The target is a 2OG-Fe(II) oxygenase from Pseudomonadota, or possibly one domain of it. The site spans several strands, their neighbouring loops and a short stretch of helix. Every structure and outcome here comes from prediction rather than measurement.

The target's sequence: MPRADGGAPLSLDAERLAQADDDLLNLVVMNLFRPGTINLQKYFADSGAYPYWHCELHPSPEDQGESLHRVVLWTIYLNDKFREGETEFLYQRRKIVPKTGSLLIAPTAFTHTHRGNMPKGGDKYIATSWVLFRRRAAAG

The starting 72-residue minibinder, which is the first baseline: MIFNANSNDDYFKEEDFDKNIEIIEKALKEPPKVNIELLDEFFKPLAEFIKKAAFEGVYELLKKKREEKRKQ

Co-folded model of the target and the binder:
């Protein structure tokens, strides 16, 4: 549904919103979000880890606001023949046990501060990235 | 920042790419198992966007990286 930029408010009545839920929500997703650059990572058995508590959403002077657009993080675990190697969430008090082919989705904010525990007895392989807000075009 | 600060796919052997591509191909043909999903009420279209972006994106990236490794 196009909306004129002449200042008219966008509104939907409750009946139309209920009937257009999926289509409207899909349009919102396509216009708001973009995928980030994917990183492939190997954590060496018995030595590789990210032991520091961290989150993904933070200001950074070097990335021109890119990190502030991070909405969710995701991780695909590419293998699981090792012990431990969990993704641990501090405030949720959860350790996410890797399972081959499974997908983790988490918010990027400090509420989901997390770390990567060391895999034992086997290397750990993951693919990981974010979904970000699309950046606004410069005014033209 | 992503989970591990070290981006280190240079340590992938060619056979690692083969195995990882097979895992992703299976996930693309069958609904992926998700350890943690966003709740149904947490904006289902975004969850579907993430699933598609993640599995299709990793598939293409793994194929690209495997080809690069074969040329070394």

Each variant changes the binder and is compared with the baseline, the best design so far.

Does alanine in place of Phe49 make the binder less effective in the prediction? Yes, less effective. From the binder's second helix, phenylalanine lies against the target's Val29, Phe33, Arg34 and Val131, whereas alanine only grazes Val29. A methyl group is probably too small to cover this largely hydrophobic patch.

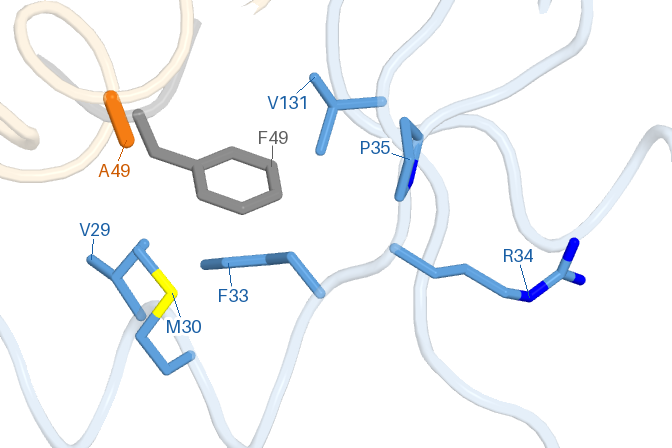
Alanine in place of Phe49 near the target's Val29, Phe33 and Val131, with the old side chain gray, the new one orange and target residues blue. Each close-up shows one of several predicted models, with close polar atoms joined by dashes; a bond that most other predictions lack is treated as absent in the text.

Are valine in place of Phe55 and tyrosine in place of Gly57 expected to increase affinity? No; a large decrease is expected. In the second helix, valine gives up most of phenylalanine's contact with the target's Ile76 and Leu103. Tyrosine reaches the target's Pro35 and Ile38, and the binder shifts. Either lost packing or added bulk could be responsible.

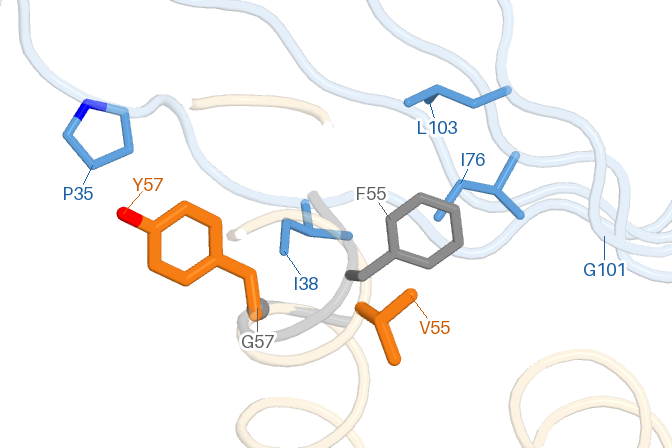
Valine in place of Phe55 and tyrosine in place of Gly57, with the target's Pro35, Ile38, Ile76 and Leu103.

What is the predicted effect of valine in place of Met1? Neutral: binding is essentially unaltered, and the baseline stays. Methionine's backbone hydrogen bond to the target's Glu56 disappears and valine finds no lasting partner, suggesting that this terminal contact matters little.

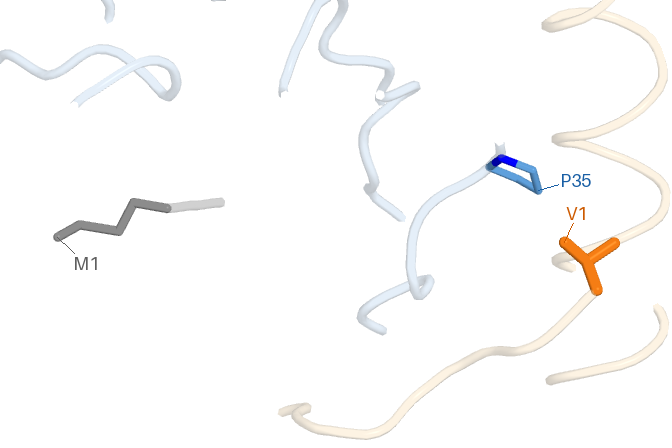
Valine in place of Met1 near the target's Pro35, with the old binder laid onto the new pose.

Does serine in place of Phe42 weaken predicted binding? No, it strengthens it, and this variant becomes the baseline. Neither side chain at this second-helix position keeps contact with the target. The binder settles differently, but the contacts do not explain the gain.

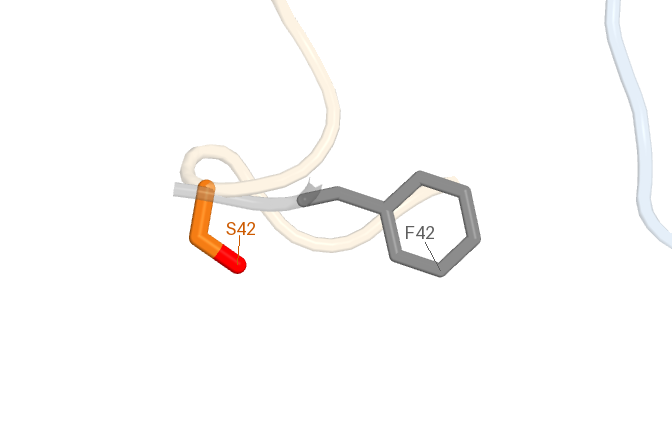
Serine in place of Phe42, with no target residue close enough to be drawn.

Is lysine in place of Leu39 expected to raise affinity? No; a steep fall is expected. This loop leucine rests on the target's Ile105 and Pro107. Lysine loses both and sits near the target's Arg94 as the binder moves. Lost hydrophobic packing is the likely cost, perhaps compounded by repulsion between positive charges.

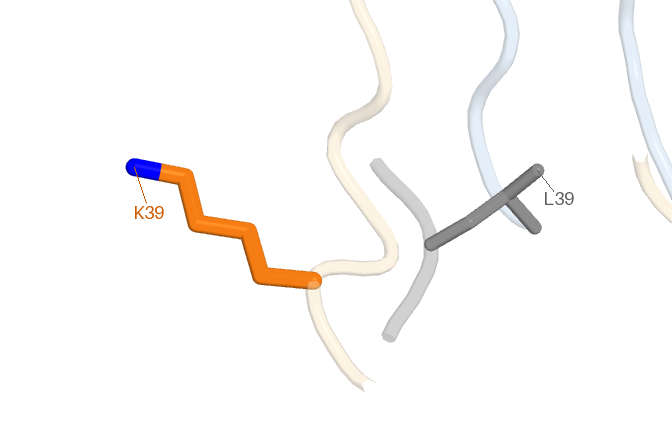
Lysine in place of Leu39, with the old binder laid onto the new pose and no target residue close enough to be drawn.

How do aspartate in place of Ser7 and methionine in place of Asn20 affect modelled binding? Favourably: binding improves, and both changes enter the baseline. Loop residue 7 loses its faint contact with the target's Leu40. In the first helix, asparagine touches only the target's Leu78, while methionine also reaches Leu40 and Tyr125. A flexible nonpolar chain plausibly suits that patch, though the pose also shifts and neither change is tested alone.

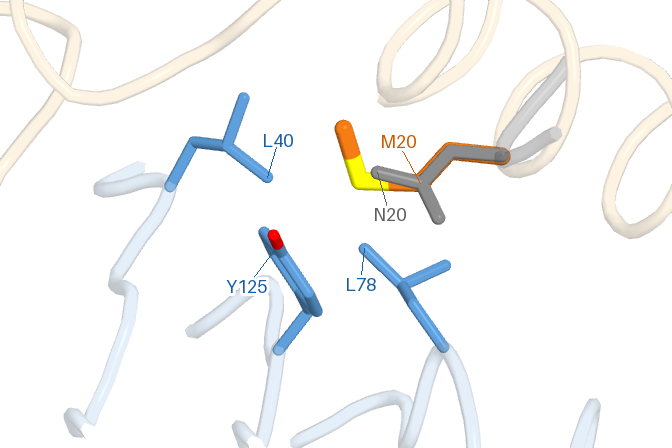
Methionine in place of Asn20, with the target's Leu40, Leu78 and Tyr125.

Do isoleucine in place of Leu38 and asparagine in place of Ala54 make the modelled binder less effective? Yes, far less. In the binder's second strand, residue 38 trades the target's Phe89 and Gln92 for Ile105 and Ala106. Second-helix residue 54 still meets the target's Trp74, but now with a polar amide. Three binder residues also lose the target's Leu40. The blame cannot be apportioned.

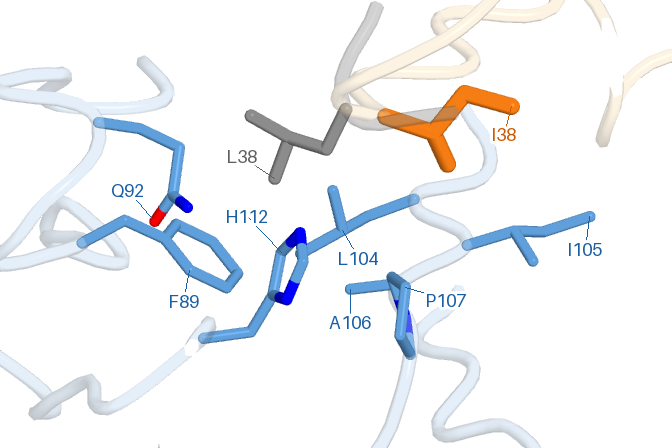
Isoleucine in place of Leu38, with the target's Phe89, Gln92, Ile105 and Ala106.

Are isoleucine in place of Pro45 and isoleucine in place of Leu61 expected to increase affinity? No; a large decrease is expected. Both lie in the second helix. Residue 45 gains firmer contact with the target's Leu25, and residue 61 adds Leu40 to its contact with the target's Ile38. However, the binder's Phe12, Phe17 and Met20 lose that same Leu40. More contact at the changed positions does not guarantee a better design.

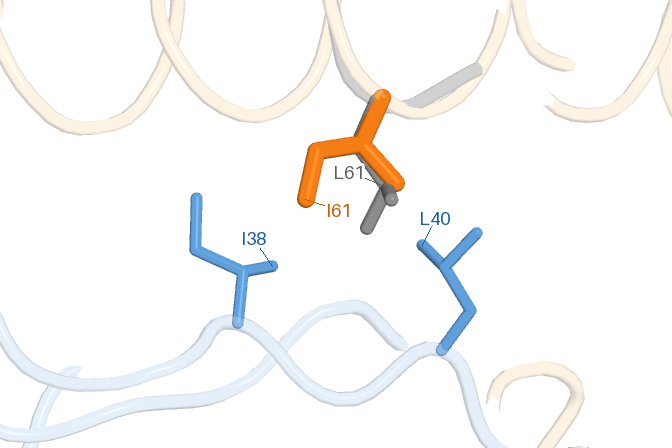
Isoleucine in place of Leu61, with the target's Ile38 and Leu40.

What do tyrosine in place of Phe3 and lysine in place of Phe55 do to predicted binding? They are strongly unfavourable. First-strand residue 3 keeps its backbone bond to the target's Lys42 and its contact with Phe44. Lysine abandons the target's Ile76 and Leu103, and the binder shifts. Losing that nonpolar contact is the likelier cause, although it is not isolated.

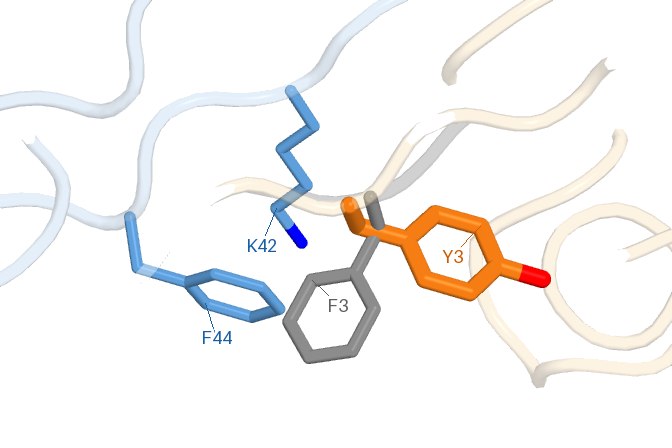
Tyrosine in place of Phe3, with the target's Lys42 and Phe44.

Does valine in place of Ile2 make the binder less effective in the prediction? No; it is about equally effective, and the baseline stands. The shorter first-strand side chain retains the target's Gln41 and Tyr43 but loses Ala49 and Tyr50, which therefore seem dispensable.

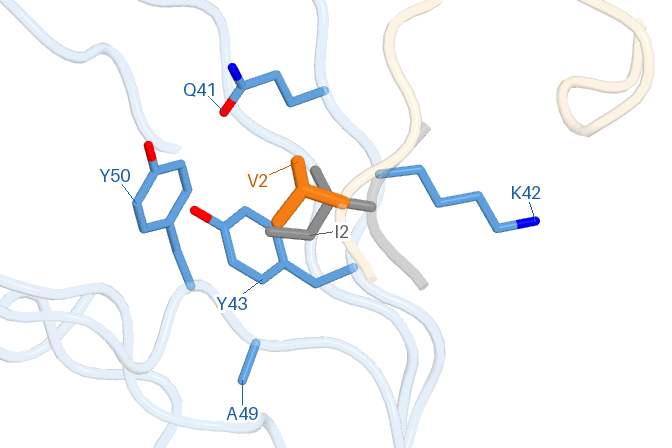
Valine in place of Ile2, with the target's Gln41, Tyr43, Ala49 and Tyr50.

Is glutamine in place of Leu38 expected to raise affinity? No; a decrease is expected. Glutamine keeps the target's Gln92 but exchanges Phe89 for His112. Leucine's nonpolar tip probably suits the aromatic ring better. Since the earlier variant with isoleucine also loses this contact, shape may matter too.

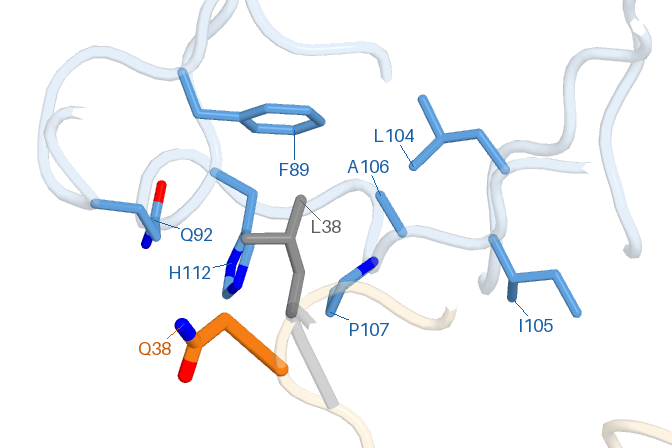
Glutamine in place of Leu38, with the target's Phe89, Gln92 and His112.

How does isoleucine in place of Phe49 affect modelled binding? It is neutral, so phenylalanine stays. In this baseline the ring touches only the target's Val29, while isoleucine contacts Leu25, Asn26 and Val29. Together with the alanine variant, this suggests a need for nonpolar bulk, aromatic or otherwise.

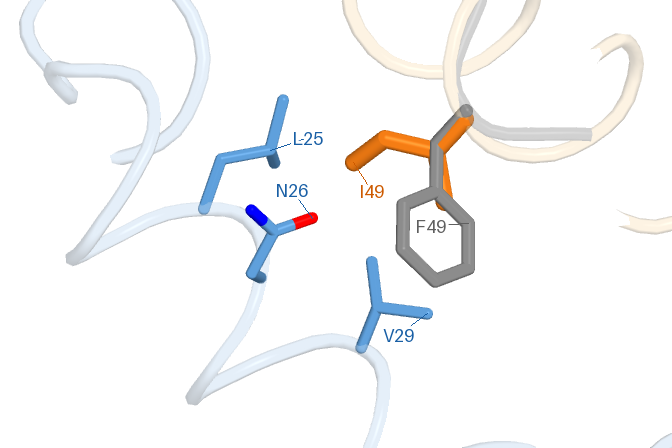
Isoleucine in place of Phe49, with the target's Leu25, Asn26 and Val29.

Do glutamate in place of Leu39 and tyrosine in place of Phe55 weaken predicted binding? Yes, they weaken it. Tyrosine preserves contact with the target's Ile76 and Leu103 and adds a hydrogen bond to the backbone of Gly101. Glutamate loses the target's Ile105 and Pro107, making it the stronger suspect: either charge seems a poor substitute for leucine.

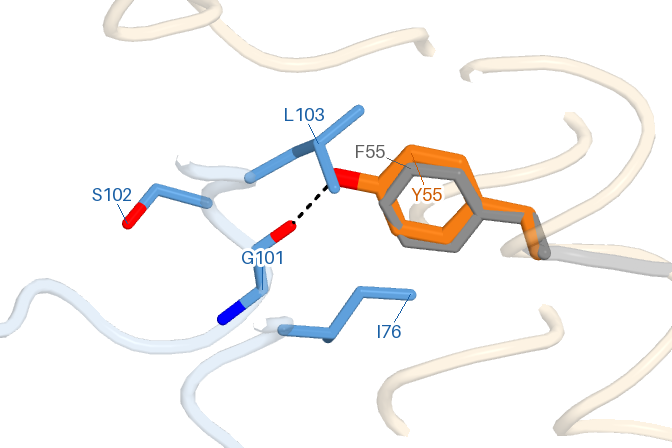
Tyrosine in place of Phe55, with the target's Ile76, Gly101 and Leu103.

Are leucine in place of Ala5 and lysine in place of Leu39 expected to increase affinity? No; a large decrease is expected. Loop residue 5 keeps its backbone bond and packing with the target's Leu40. Lysine again loses the target's Ile105 and Pro107, and its effect alone on an earlier baseline suggests it could account for the drop.

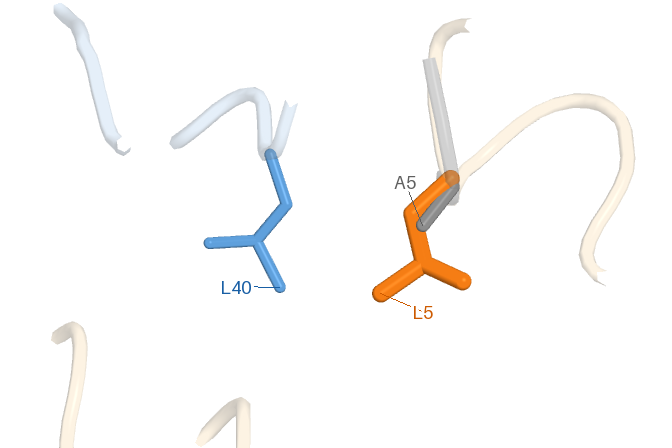
Leucine in place of Ala5, with the target's Leu40.

What is the predicted effect of methionine in place of Val34? Neutral, leaving the baseline as it is. This loop residue loses the target's Leu103 and Ile105, but the binder's Ile36 takes up Ile105 and its Glu37 bonds to the backbone of Leu103. These neighbours may compensate.

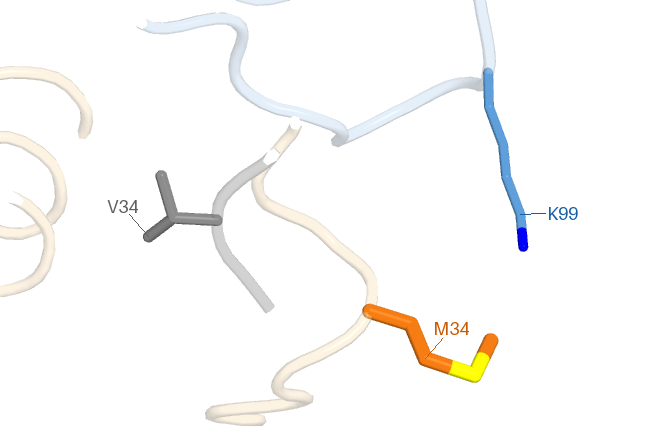
Methionine in place of Val34 near the target's Lys99, with the old binder laid onto the new pose.

Does isoleucine in place of Leu61, on its own, make the modelled binder less effective? No; it is about equally effective and is not kept. It again touches the target's Ile38 and Leu40, while the binder's Phe12, Phe17 and Met20 lose Leu40. That rearrangement is apparently tolerated, so the earlier large drop points to isoleucine in place of Pro45, alone or in combination.

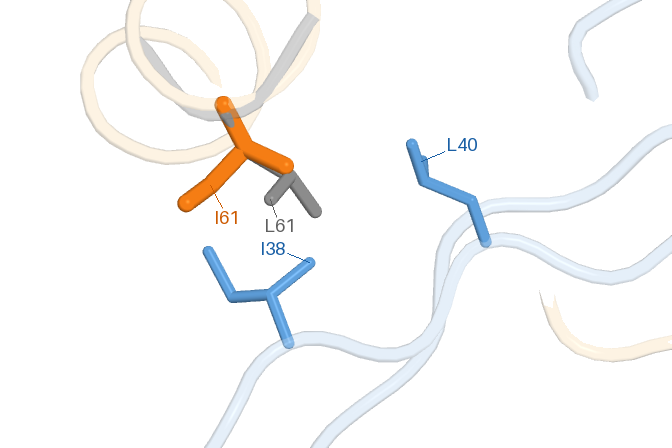
Isoleucine in place of Leu61, with the target's Ile38 and Leu40.

Is lysine in place of Asn35 expected to raise affinity? Yes, an increase is expected, and the variant becomes the baseline. This loop residue keeps its backbone bond to the target's Leu103 but gives up Leu104 and Ile105. The binder's Ile36 now packs against Ile105, and its Glu37 pairs with the backbone of Leu103. The gain may reflect this realignment, though similar contacts bring no predicted benefit with methionine in place of Val34.

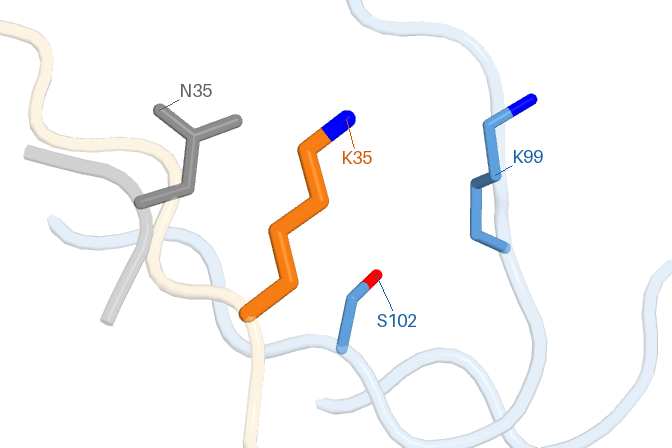
Lysine in place of Asn35 near the target's Lys99 and Ser102, with the old binder laid onto the new pose.

This variant is the best overall, carrying Asp7, Met20, Lys35 and Ser42. It is predicted to bind far better than the starting design, with a confidently modelled interface.

Its sequence: MIFNANDNDDYFKEEDFDKMIEIIEKALKEPPKVKIELLDESFKPLAEFIKKAAFEGVYELLKKKREEKRKQ

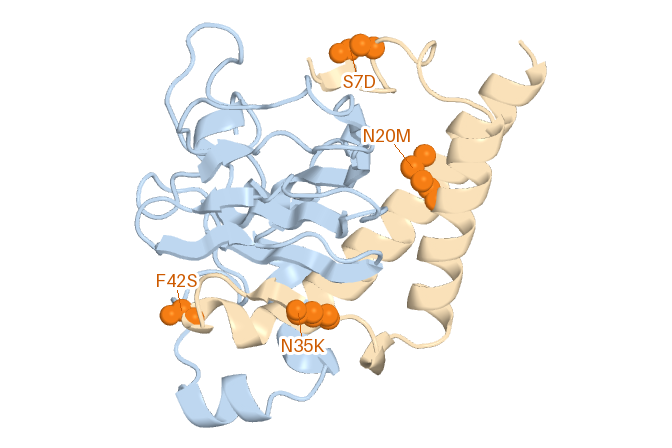
The whole final complex, with the target pale blue, the binder pale orange and side chains that differ from the start as orange spheres.

The predictions favor a binder that pairs backbones with the target in two places and packs nonpolar side chains between them. Binder residues 3 and 5 bond to the target's Lys42 and Leu40. Residues 35, 37 and 39 bond to the target's Leu103 and Ile105, with Glu37 adding a salt bridge to the target's Arg94.

Leucine is favored at binder positions 38 and 39, the latter finally nestling among the target's Phe89, Ile96, Leu104 and Ala106. Position 49 needs nonpolar bulk against the target's Val29. An aromatic ring at 55 appears to suit the target's Ile76 and Leu103, as does methionine at 20 for Leu40, Leu78 and Tyr125, though both rest on paired changes. The binder's Ile50, Ala54 and Val58 cover the target's Trp74.

Positions 1, 2, 34 and 61 tolerate the nonpolar changes tried, and serine at 42 and lysine at 35 are worth keeping. The predictions argue against charge at 39, glutamine at 38 and alanine at 49 and, less certainly, against valine or lysine at 55 and isoleucine in place of Pro45.